# Editing an antibody Fv against ribosomal protein S24e

The target is 30S ribosomal protein S24e from Bacteroidota.

Target sequence: MKKESKILTLHPEGKKGVNISLTRYEQIKKFIIDTVRTKKEISFGALADLAVSKLTGKFDGKVTWYIVTVKLDLEARRMIERIPGTSPHQLRIPAKKPTDPKK

Starting Fv, numbered sequentially along each chain: VH: EVQLVESGGGLVQPGGSLRLSCAASGFTVSSYVIHWVRQAPGKGLEWVASISVSKGWTYYADSVKGRFTISADTSKNTAYLQMNSLRAEDTAVYYCARNKHDIGPEYFDELAYWGQGTLVTVSS VL: DIQMTQSPSSLSASVGDRVTITCRASQDILEFLAWYQQKPGKAPKLLIYSATSLQSGVPSRFSGSRSGTDFTLTISSLQPEDFATYYCQQYLPGSTEVTFGQGTKVEIK

In silico complex, binder last:
């Protein structure tokens, strides 16, 4: 029996993340990155709504659950960021590639 | 019928230990996340610990980390909360609860099923 | 940490009244909010999940709504059996840590 690969997600507040299917993680990561890049700027709620619209019936899992989990991981890894001063909070791709946090 | 029955509560002195049990019926504990939630007398609900039984993943509130251990025995369909180094503020009714859906052991959702609780009193 | 601010702490109402309880999350939790009813000496009972969805067996006089980070539990016509304490609970994914509101005690006049 082939064991499913897993990833332990990160959390921007340093909390213990969750261990999820790597396949599902990569599917949702691709969706988030592509969407945020295309839209330039999108709120978290709008991202989740779009994910439900596009992925329901095509993704093996509860779409909103995975969107939250992977979005938090991507923020912790600095692959997406919250735009300062926006309400509701908007997400974007950082202008520079993420740097490895030292210490 | 889904049922959860807590046991093992009682009176214990500060610094002491107790082990609570949560006997499950009507479902297999390995298919769900099991939680412990406590309620001090006259107070609100406080999450304590969670276990994804099939994955062996455990989560703890900061107030109990290092003192409490959540575990399960799938052959007995029972979850446990081992409570060490007990303090007066641990006095509470302890409930076990199960999440709503069998969506897979990596999911956590709302607490649809609760036991009736077991009282732990930590007093000199 | 996500804090849940529940209001009011208590209220008194008559049978037949419309009762509204609110819960505010300190950050966006999408629909990941549940409401529970607890009667004295009993375990909590799930009423509403995913902010607006009624749990099976719960009377239709109960409803939930969401506006941004503000969540509302409404009892359209209060009944004597609705005397209880109500709790909101966030369960935002990303960890299994959860936060309950402090509770709202509903007393019948």
């Amino acid at each position: 029996m082939k064991k499913e690969s897993k990833i332990l997600t990160l959390h921007p507040e340093g909390k213990k993340g969750v261990n999820i299917s790597l396949t599902r993680y990569e599917q949702i990561k691709k969706f988030i990155i592509d969407t945020v890049r295309t839209k330039k700027e999108i709120s978290f709620g709008a991202l989740a709504d779009l994910a439900v619209s596009k992925l329901t019936g095509k993704f093996d899992g509860k779409v909103t659950w995975y969107i939250v989990t992977v979005k938090l991981d991507l923020e912790a890894r600095r692959m997406i960021e919250r735009i300062p001063g926006t309400s509701p909070h908007q997400l974007r791709i950082p202008a520079k590639k993420p740097t490895d946090p030292k210490k | 019928e889904v049922q959860l029955v807590e046991s093992g509560g009682g009176l214990v002195q500060p610094g002491g230990s107790l082990r609570l049990s949560c006997a499950a019926s009507g479902f297999t504990v390995s298919s769900y996340v099991i939680h412990w939630v406590r309620q001090a007398p006259g107070k609100g609900l406080e999450w304590v610990a969670s276990i994804s039984v099939s994955k062996g993943w455990t989560y703890y509130a900061d107030s109990v980390k290092g003192r409490f251990t959540i575990s399960a025995d799938t052959s007995k369909n029972t979850a446990y909360l081992q409570m060490n180094s007990l303090r007066a503020e641990d006095t509470a009714v302890y409930y076990c609860a199960r999440n709503k859906h069998d969506i897979g052991p990596e999911y956590f959702d709302e607490l649809a099923y609760w036991g009736q609780g077991t009282l732990v009193t930590v007093s000199s | 940490d996500i804090q849940m601010t529940q209001s009011p702490s208590s209220l008194s109402a008559s049978v037949g009244d419309r009762v509204t309880i609110t819960c505010r999350a300190s950050q966006d939790i999408l629909e990941f909010l549940a409401w529970y009813q607890q009667k004295p000496g009993k375990a909590p009972k799930l009423l509403i999940y995913s902010a607006t969805s009624l749990q099976s067996g719960v009377p239709s006089r109960f409803s939930g709504s969401r506006s941004g980070t503000d969540f509302t539990l409404t009892i359209s016509s209060l009944q004597p059996e609705d005397f209880a304490t109500y709790y909101c609970q966030q369960y935002l994914p990303g960890s299994t840590e959860v936060t309950f509101g402090q509770g709202t005690k509903v007393e019948i006049k």

All structures and outcomes below are predictions from a structural model, plausible but untested by experiment.

## Mutant 1: heavy-chain T58I

Heavy-chain Thr58, in CDR-H2, grazes target Lys16, and T58I removes its hydroxyl while adding bulk. The mutant scores below the starting design and is dropped. It cannot be placed reliably on the target, so no new contacts explain the loss.

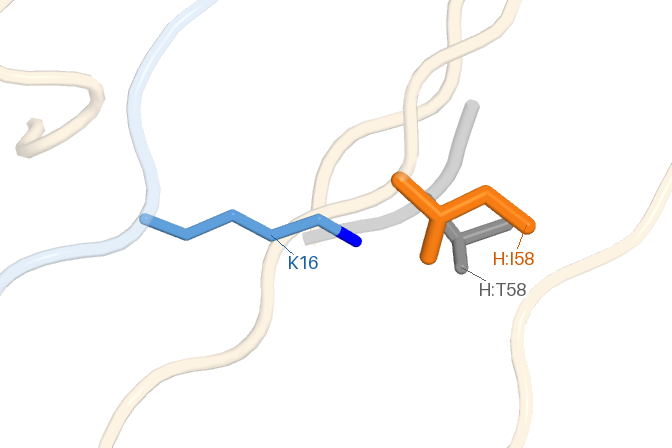
Heavy-chain T58I overlaid on the earlier pose, with the old side chain in gray, the new one in orange and target Lys16 in blue. Here and below, any dashes link polar atoms that lie close in one sampled model; some don't hold up in repeat predictions, and the text doesn't count them.

## Mutant 2: heavy-chain Y59K and E106V

Y59K replaces a CDR-H2 ring that rests on target Lys16. E106V removes a CDR-H3 glutamate that lies against target Ile20 and forms a salt bridge with Arg24. The pair scores far below the starting design, and its pose is uncertain. Losing the salt bridge may matter, but the two effects cannot be separated.

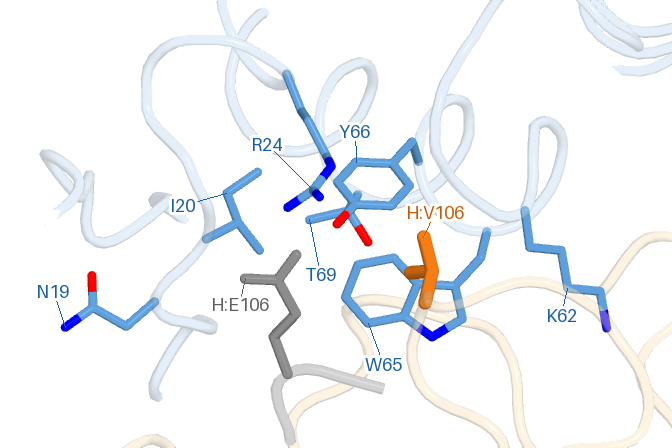
Heavy-chain E106V overlaid on the earlier pose, among target residues including Ile20, Arg24, Lys62 and Trp65.

## Mutant 3: light-chain P93V

In CDR-L3, P93V replaces a proline nestled against target Trp65 and Val68. This mutant scores below the starting design. Its contacts cannot be assigned with confidence, but since valine is also nonpolar, the missing property may be proline's ability to constrain the loop.

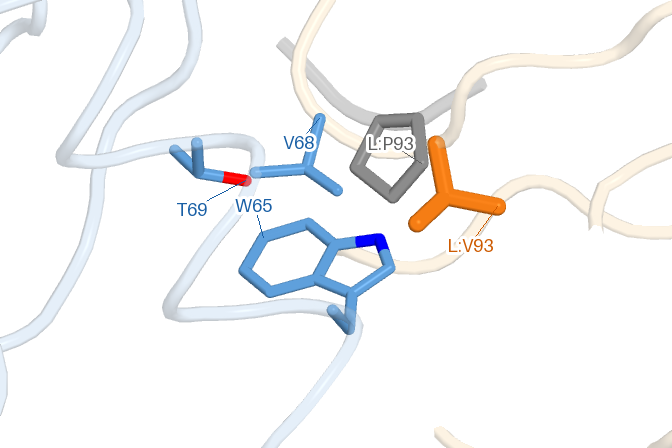
Light-chain P93V beside target Trp65, Val68 and Thr69.

## Mutant 4: light-chain L30A

Light-chain Leu30, in CDR-L1, touches target Phe44 and Val68. Trimming it to a methyl group with L30A gives a score far below the starting design's. No dependable pose emerges, but alanine is probably too short to span these hydrophobic side chains.

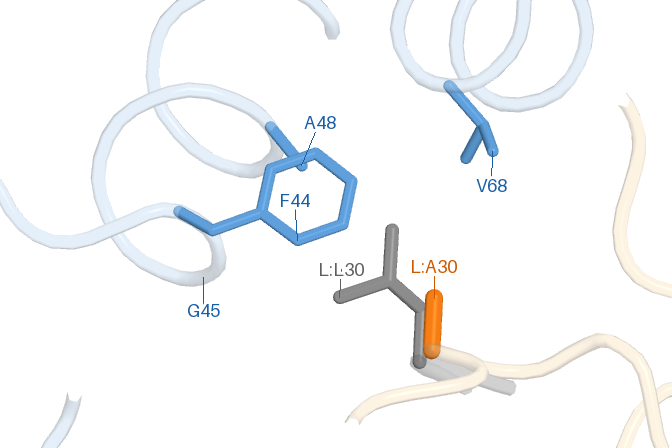
Light-chain L30A overlaid on the earlier pose, near target Phe44, Gly45, Ala48 and Val68.

## Mutant 5: light-chain F32L

F32L removes a CDR-L1 aromatic ring that sits against target Thr64, Trp65 and Val68. The result scores far below the starting design, with no clear placement. Leucine retains hydrophobicity, so this patch may need the broad, flat shape of phenylalanine.

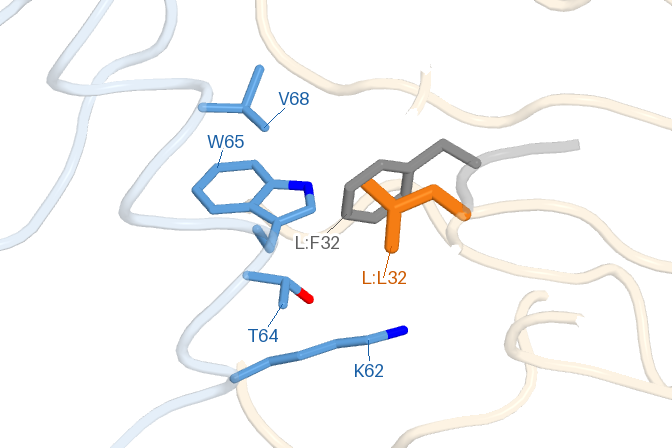
Light-chain F32L with target Lys62, Thr64, Trp65 and Val68.

## Mutant 6: light-chain E97Q

Light-chain Glu97, in CDR-L3, only brushes target Lys15. E97Q keeps its size but removes its charge. The mutant scores far below the starting design, which remains the best design so far. The new pose is unresolved. Attraction to the lysine may have helped, although so slight a contact hardly explains the size of the drop.

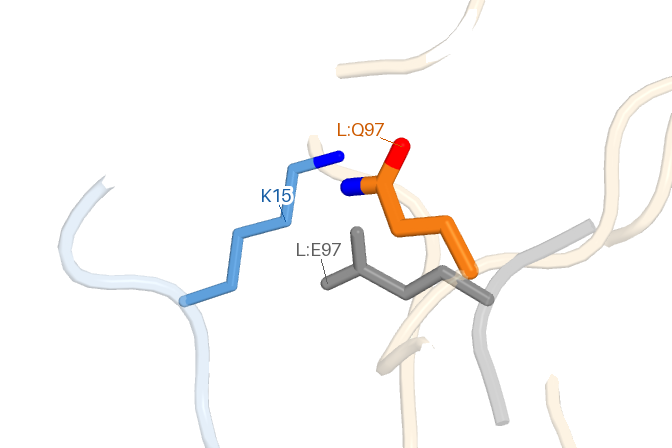
Light-chain E97Q overlaid on the earlier pose, near target Lys15.

## Mutant 7: light-chain D28E

Light-chain Asp28, in CDR-L1, just reaches target Phe44 and Gly45, and D28E lengthens it by one methylene. The mutant scores above the starting design and becomes the best design so far. Glu28 now lies firmly against both residues. With the charge unchanged, extra reach is the likely benefit.

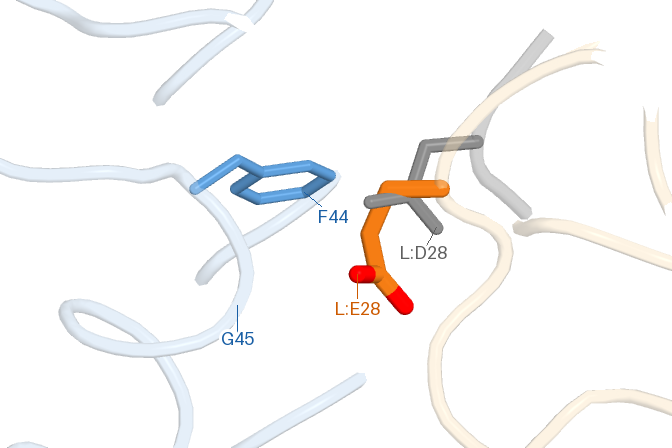
Light-chain D28E beside target Phe44 and Gly45.

## Mutant 8: light-chain E31L

Light-chain Glu31, in CDR-L1, rests against target Thr64 and hydrogen-bonds to it. E31L makes the position nonpolar. It scores below the best design so far and is discarded.

Leu31 finds no lasting contact. Light-chain Leu30 also loses target Val68, and light-chain Phe32 loses target Lys62 and Trp65, although light-chain Asp1 gains a backbone hydrogen bond to target Glu13. The glutamate's hydrogen bond probably helps seat the surrounding loop.

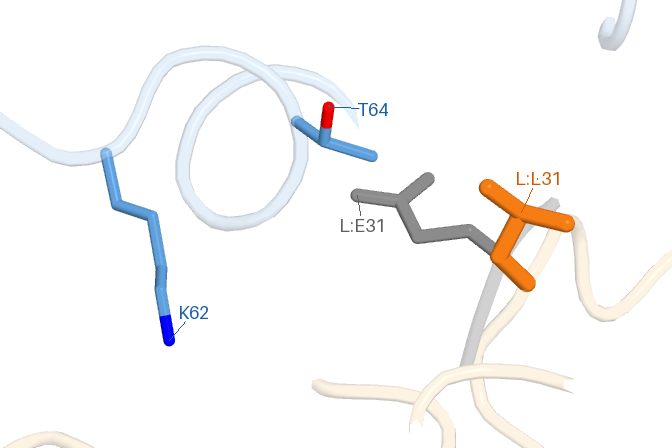
Light-chain E31L near target Lys62 and Thr64.

## Mutant 9: heavy-chain Y59R

Y59R exchanges the CDR-H2 tyrosine lying on target Lys16 for a flexible, positively charged arginine. This mutant scores far above the best design so far, and the edit is carried forward with light-chain D28E.

Arg59 itself makes no persistent target contact. Elsewhere, heavy-chain Glu106 gains a hydrogen bond to the backbone of target Lys62, and light-chain Leu30 trades target Phe44 for Thr64. The benefit seems indirect, perhaps from a shift in how the Fv sits. Lysine, also positive, appeared here in mutant 2, but only together with E106V, so the role of charge remains open.

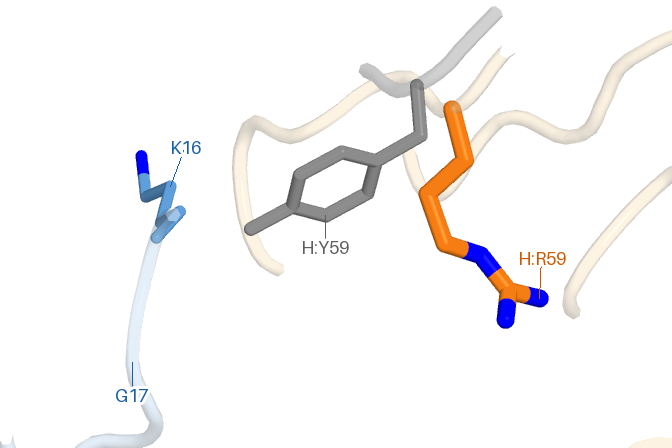
Heavy-chain Y59R with target Lys16 and Gly17.

## Mutant 10: heavy-chain P105Y and Y107V

In CDR-H3, P105Y enlarges a proline that skims target Arg24, Trp65 and Tyr66. Y107V shrinks a tyrosine that leans on target Trp65 and makes a backbone hydrogen bond to it. The mutant scores about level with the best design so far, and neither edit is kept.

Heavy-chain Tyr105 hydrogen-bonds to target Glu4 and touches Lys6, Asn19, Ile20, Ser21 and Arg24. Heavy-chain Val107 retains the backbone bond, and light-chain Leu30 regains target Phe44. Lost loop rigidity or lost packing on Trp65 may offset the added contacts.

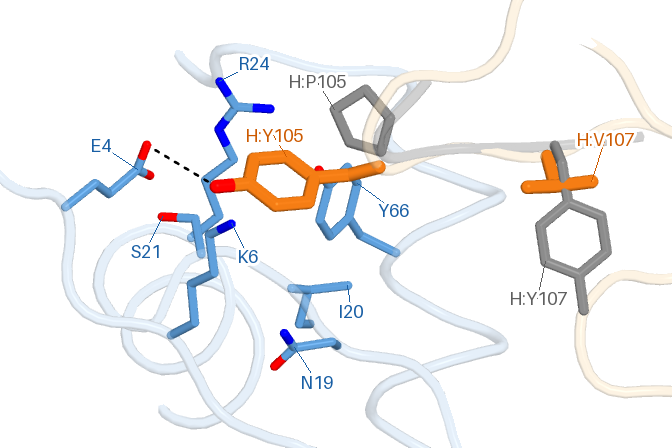
Heavy-chain P105Y and Y107V with target residues including Glu4, Lys6, Ile20 and Arg24.

## Mutant 11: heavy-chain F108M

Heavy-chain Phe108, in CDR-H3, presses against target Lys62 and Trp65, and F108M swaps its ring for a flexible thioether. The score roughly matches that of the best design so far, so phenylalanine stays. Methionine keeps both contacts, although heavy-chain Tyr107 loses its packing against Trp65. Nonpolar bulk appears sufficient here.

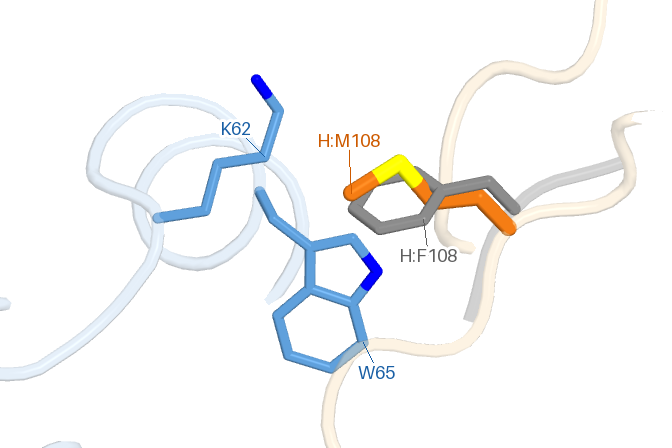
Heavy-chain F108M beside target Lys62 and Trp65.

## Mutant 12: light-chain L30I and L92Y

L30I moves the branch point of a leucine that now touches target Ala48 and Thr64. L92Y replaces a CDR-L3 leucine that sits on target Val68. Together they score below the best design so far and are dropped.

Both new side chains keep those contacts, and light-chain Ile30 adds target Phe44, but light-chain Glu28 loses it. Isoleucine may crowd its neighbor, or tyrosine may fit less well. Neither edit is tested alone.

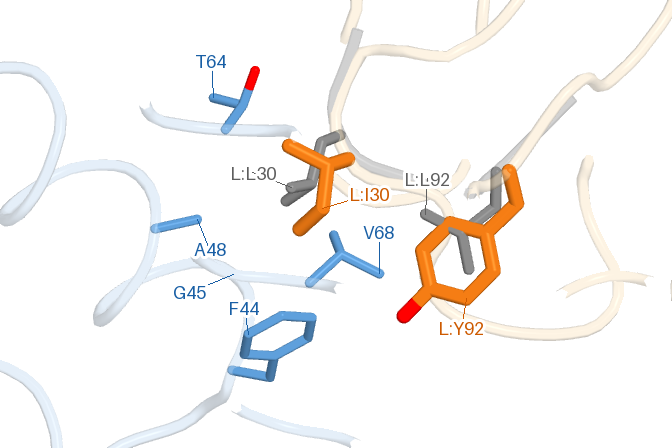
Light-chain L30I and L92Y with target Phe44, Gly45, Ala48, Thr64 and Val68.

## Mutant 13: heavy-chain K55D

Heavy-chain Lys55, in CDR-H2, has no consistent target contact, and K55D reverses its charge. The mutant scores below the best design so far and is set aside. Asp55 grazes target Lys16 without forming a salt bridge, and light-chain Leu30 regains target Phe44. These contacts do not explain the decline.

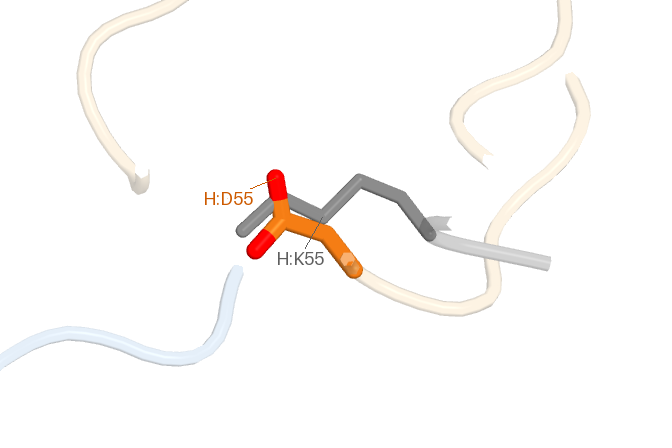
Heavy-chain K55D, with no target residue close enough to draw.

## Mutant 14: heavy-chain K55R and Y107S

K55R keeps the positive charge of that unengaged lysine. Y107S removes the ring from the tyrosine that meets target Trp65 through packing and a backbone hydrogen bond. Scoring above the best design so far, this mutant takes its place.

Heavy-chain Arg55 lightly touches target Lys16, and heavy-chain Ser107 preserves the backbone bond. Heavy-chain Pro105 settles onto target Ile20, while light-chain Leu30 recovers target Phe44. The smaller serine may let CDR-H3 fit more closely, but either edit could be responsible.

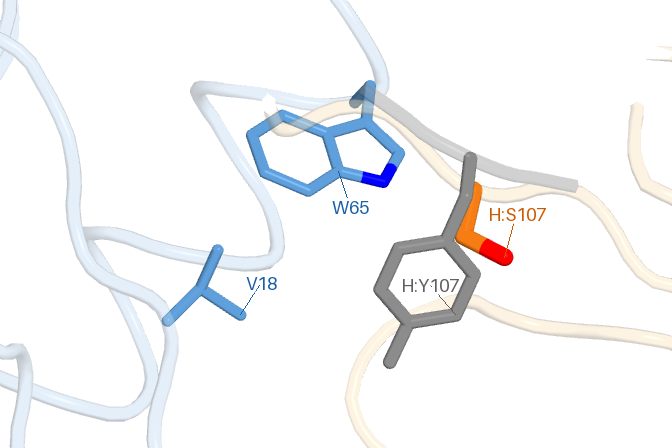
Heavy-chain Y107S near target Val18 and Trp65.

## Mutant 15: light-chain E31L and S95A

E31L removes a glutamate that now forms a salt bridge with target Lys62, besides touching and hydrogen-bonding to Thr64. S95A changes a CDR-L3 serine with no stable target contact. The combination scores far below the best design so far and is not kept.

Light-chain Ala95 gains a backbone hydrogen bond to target Lys15, but light-chain Leu31 scarcely reaches Thr64. Light-chain Leu30 and Phe32 lose target Thr64 and Lys62, respectively, and heavy-chain Pro105 leaves target Ile20. Mutant 8 points to the lost glutamate as a likely cause, though S95A may contribute.

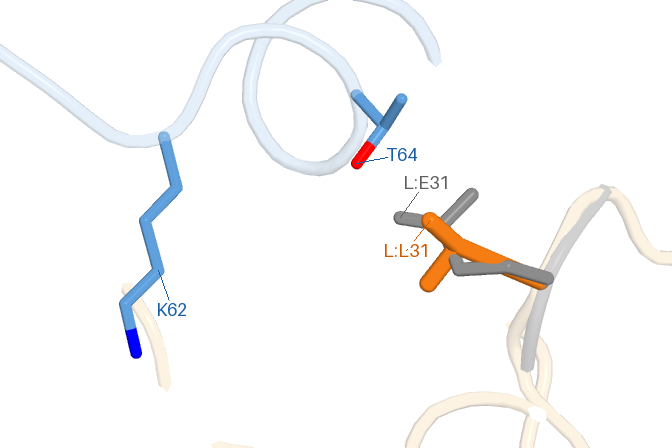
Light-chain E31L beside target Lys62 and Thr64.

## The final design

Mutant 14 is the best overall and scores far above the starting design. It carries light-chain D28E and heavy-chain K55R, Y59R and Y107S, and its interface is predicted with confidence.

Final sequence: VH: EVQLVESGGGLVQPGGSLRLSCAASGFTVSSYVIHWVRQAPGKGLEWVASISVSRGWTRYADSVKGRFTISADTSKNTAYLQMNSLRAEDTAVYYCARNKHDIGPESFDELAYWGQGTLVTVSS VL: DIQMTQSPSSLSASVGDRVTITCRASQEILEFLAWYQQKPGKAPKLLIYSATSLQSGVPSRFSGSRSGTDFTLTISSLQPEDFATYYCQQYLPGSTEVTFGQGTKVEIK

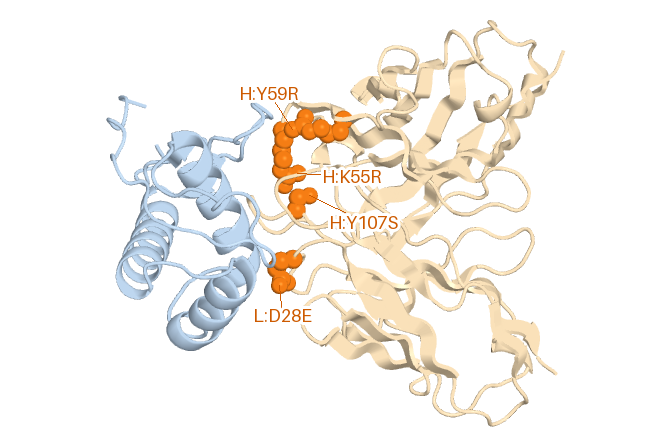
The final complex, with the target in pale blue, the binder in pale orange and side chains that differ from the start as orange spheres.

## What this target wants from a binder

In the light chain, the predictions favor closely fitted nonpolar side chains over the target's helical surface: Leu30 on Phe44, Ala48 and Thr64, Phe32 on Lys62 and Thr64, Leu92 on Val68, and Pro93 on Trp65 and Val68. They also favor glutamate at light-chain position 28, to reach target Phe44 and Gly45, and at 31, to pair with target Lys62 and Thr64.

In the heavy chain, the favored CDR-H3 rests Pro105 on target Ile20 and hydrogen-bonds Glu106 to the backbone of target Lys62. Heavy-chain position 107 bonds to target Trp65 through the backbone and can be small, while 108 accepts phenylalanine or methionine. Arginine is favored at heavy-chain position 59, apparently indirectly, and at 55 when combined with Ser107.

The predictions argue against shortening light-chain Leu30, removing the rings of light-chain Phe32 or Pro93, neutralizing light-chain Glu31 or Glu97, or placing aspartate at heavy-chain position 55.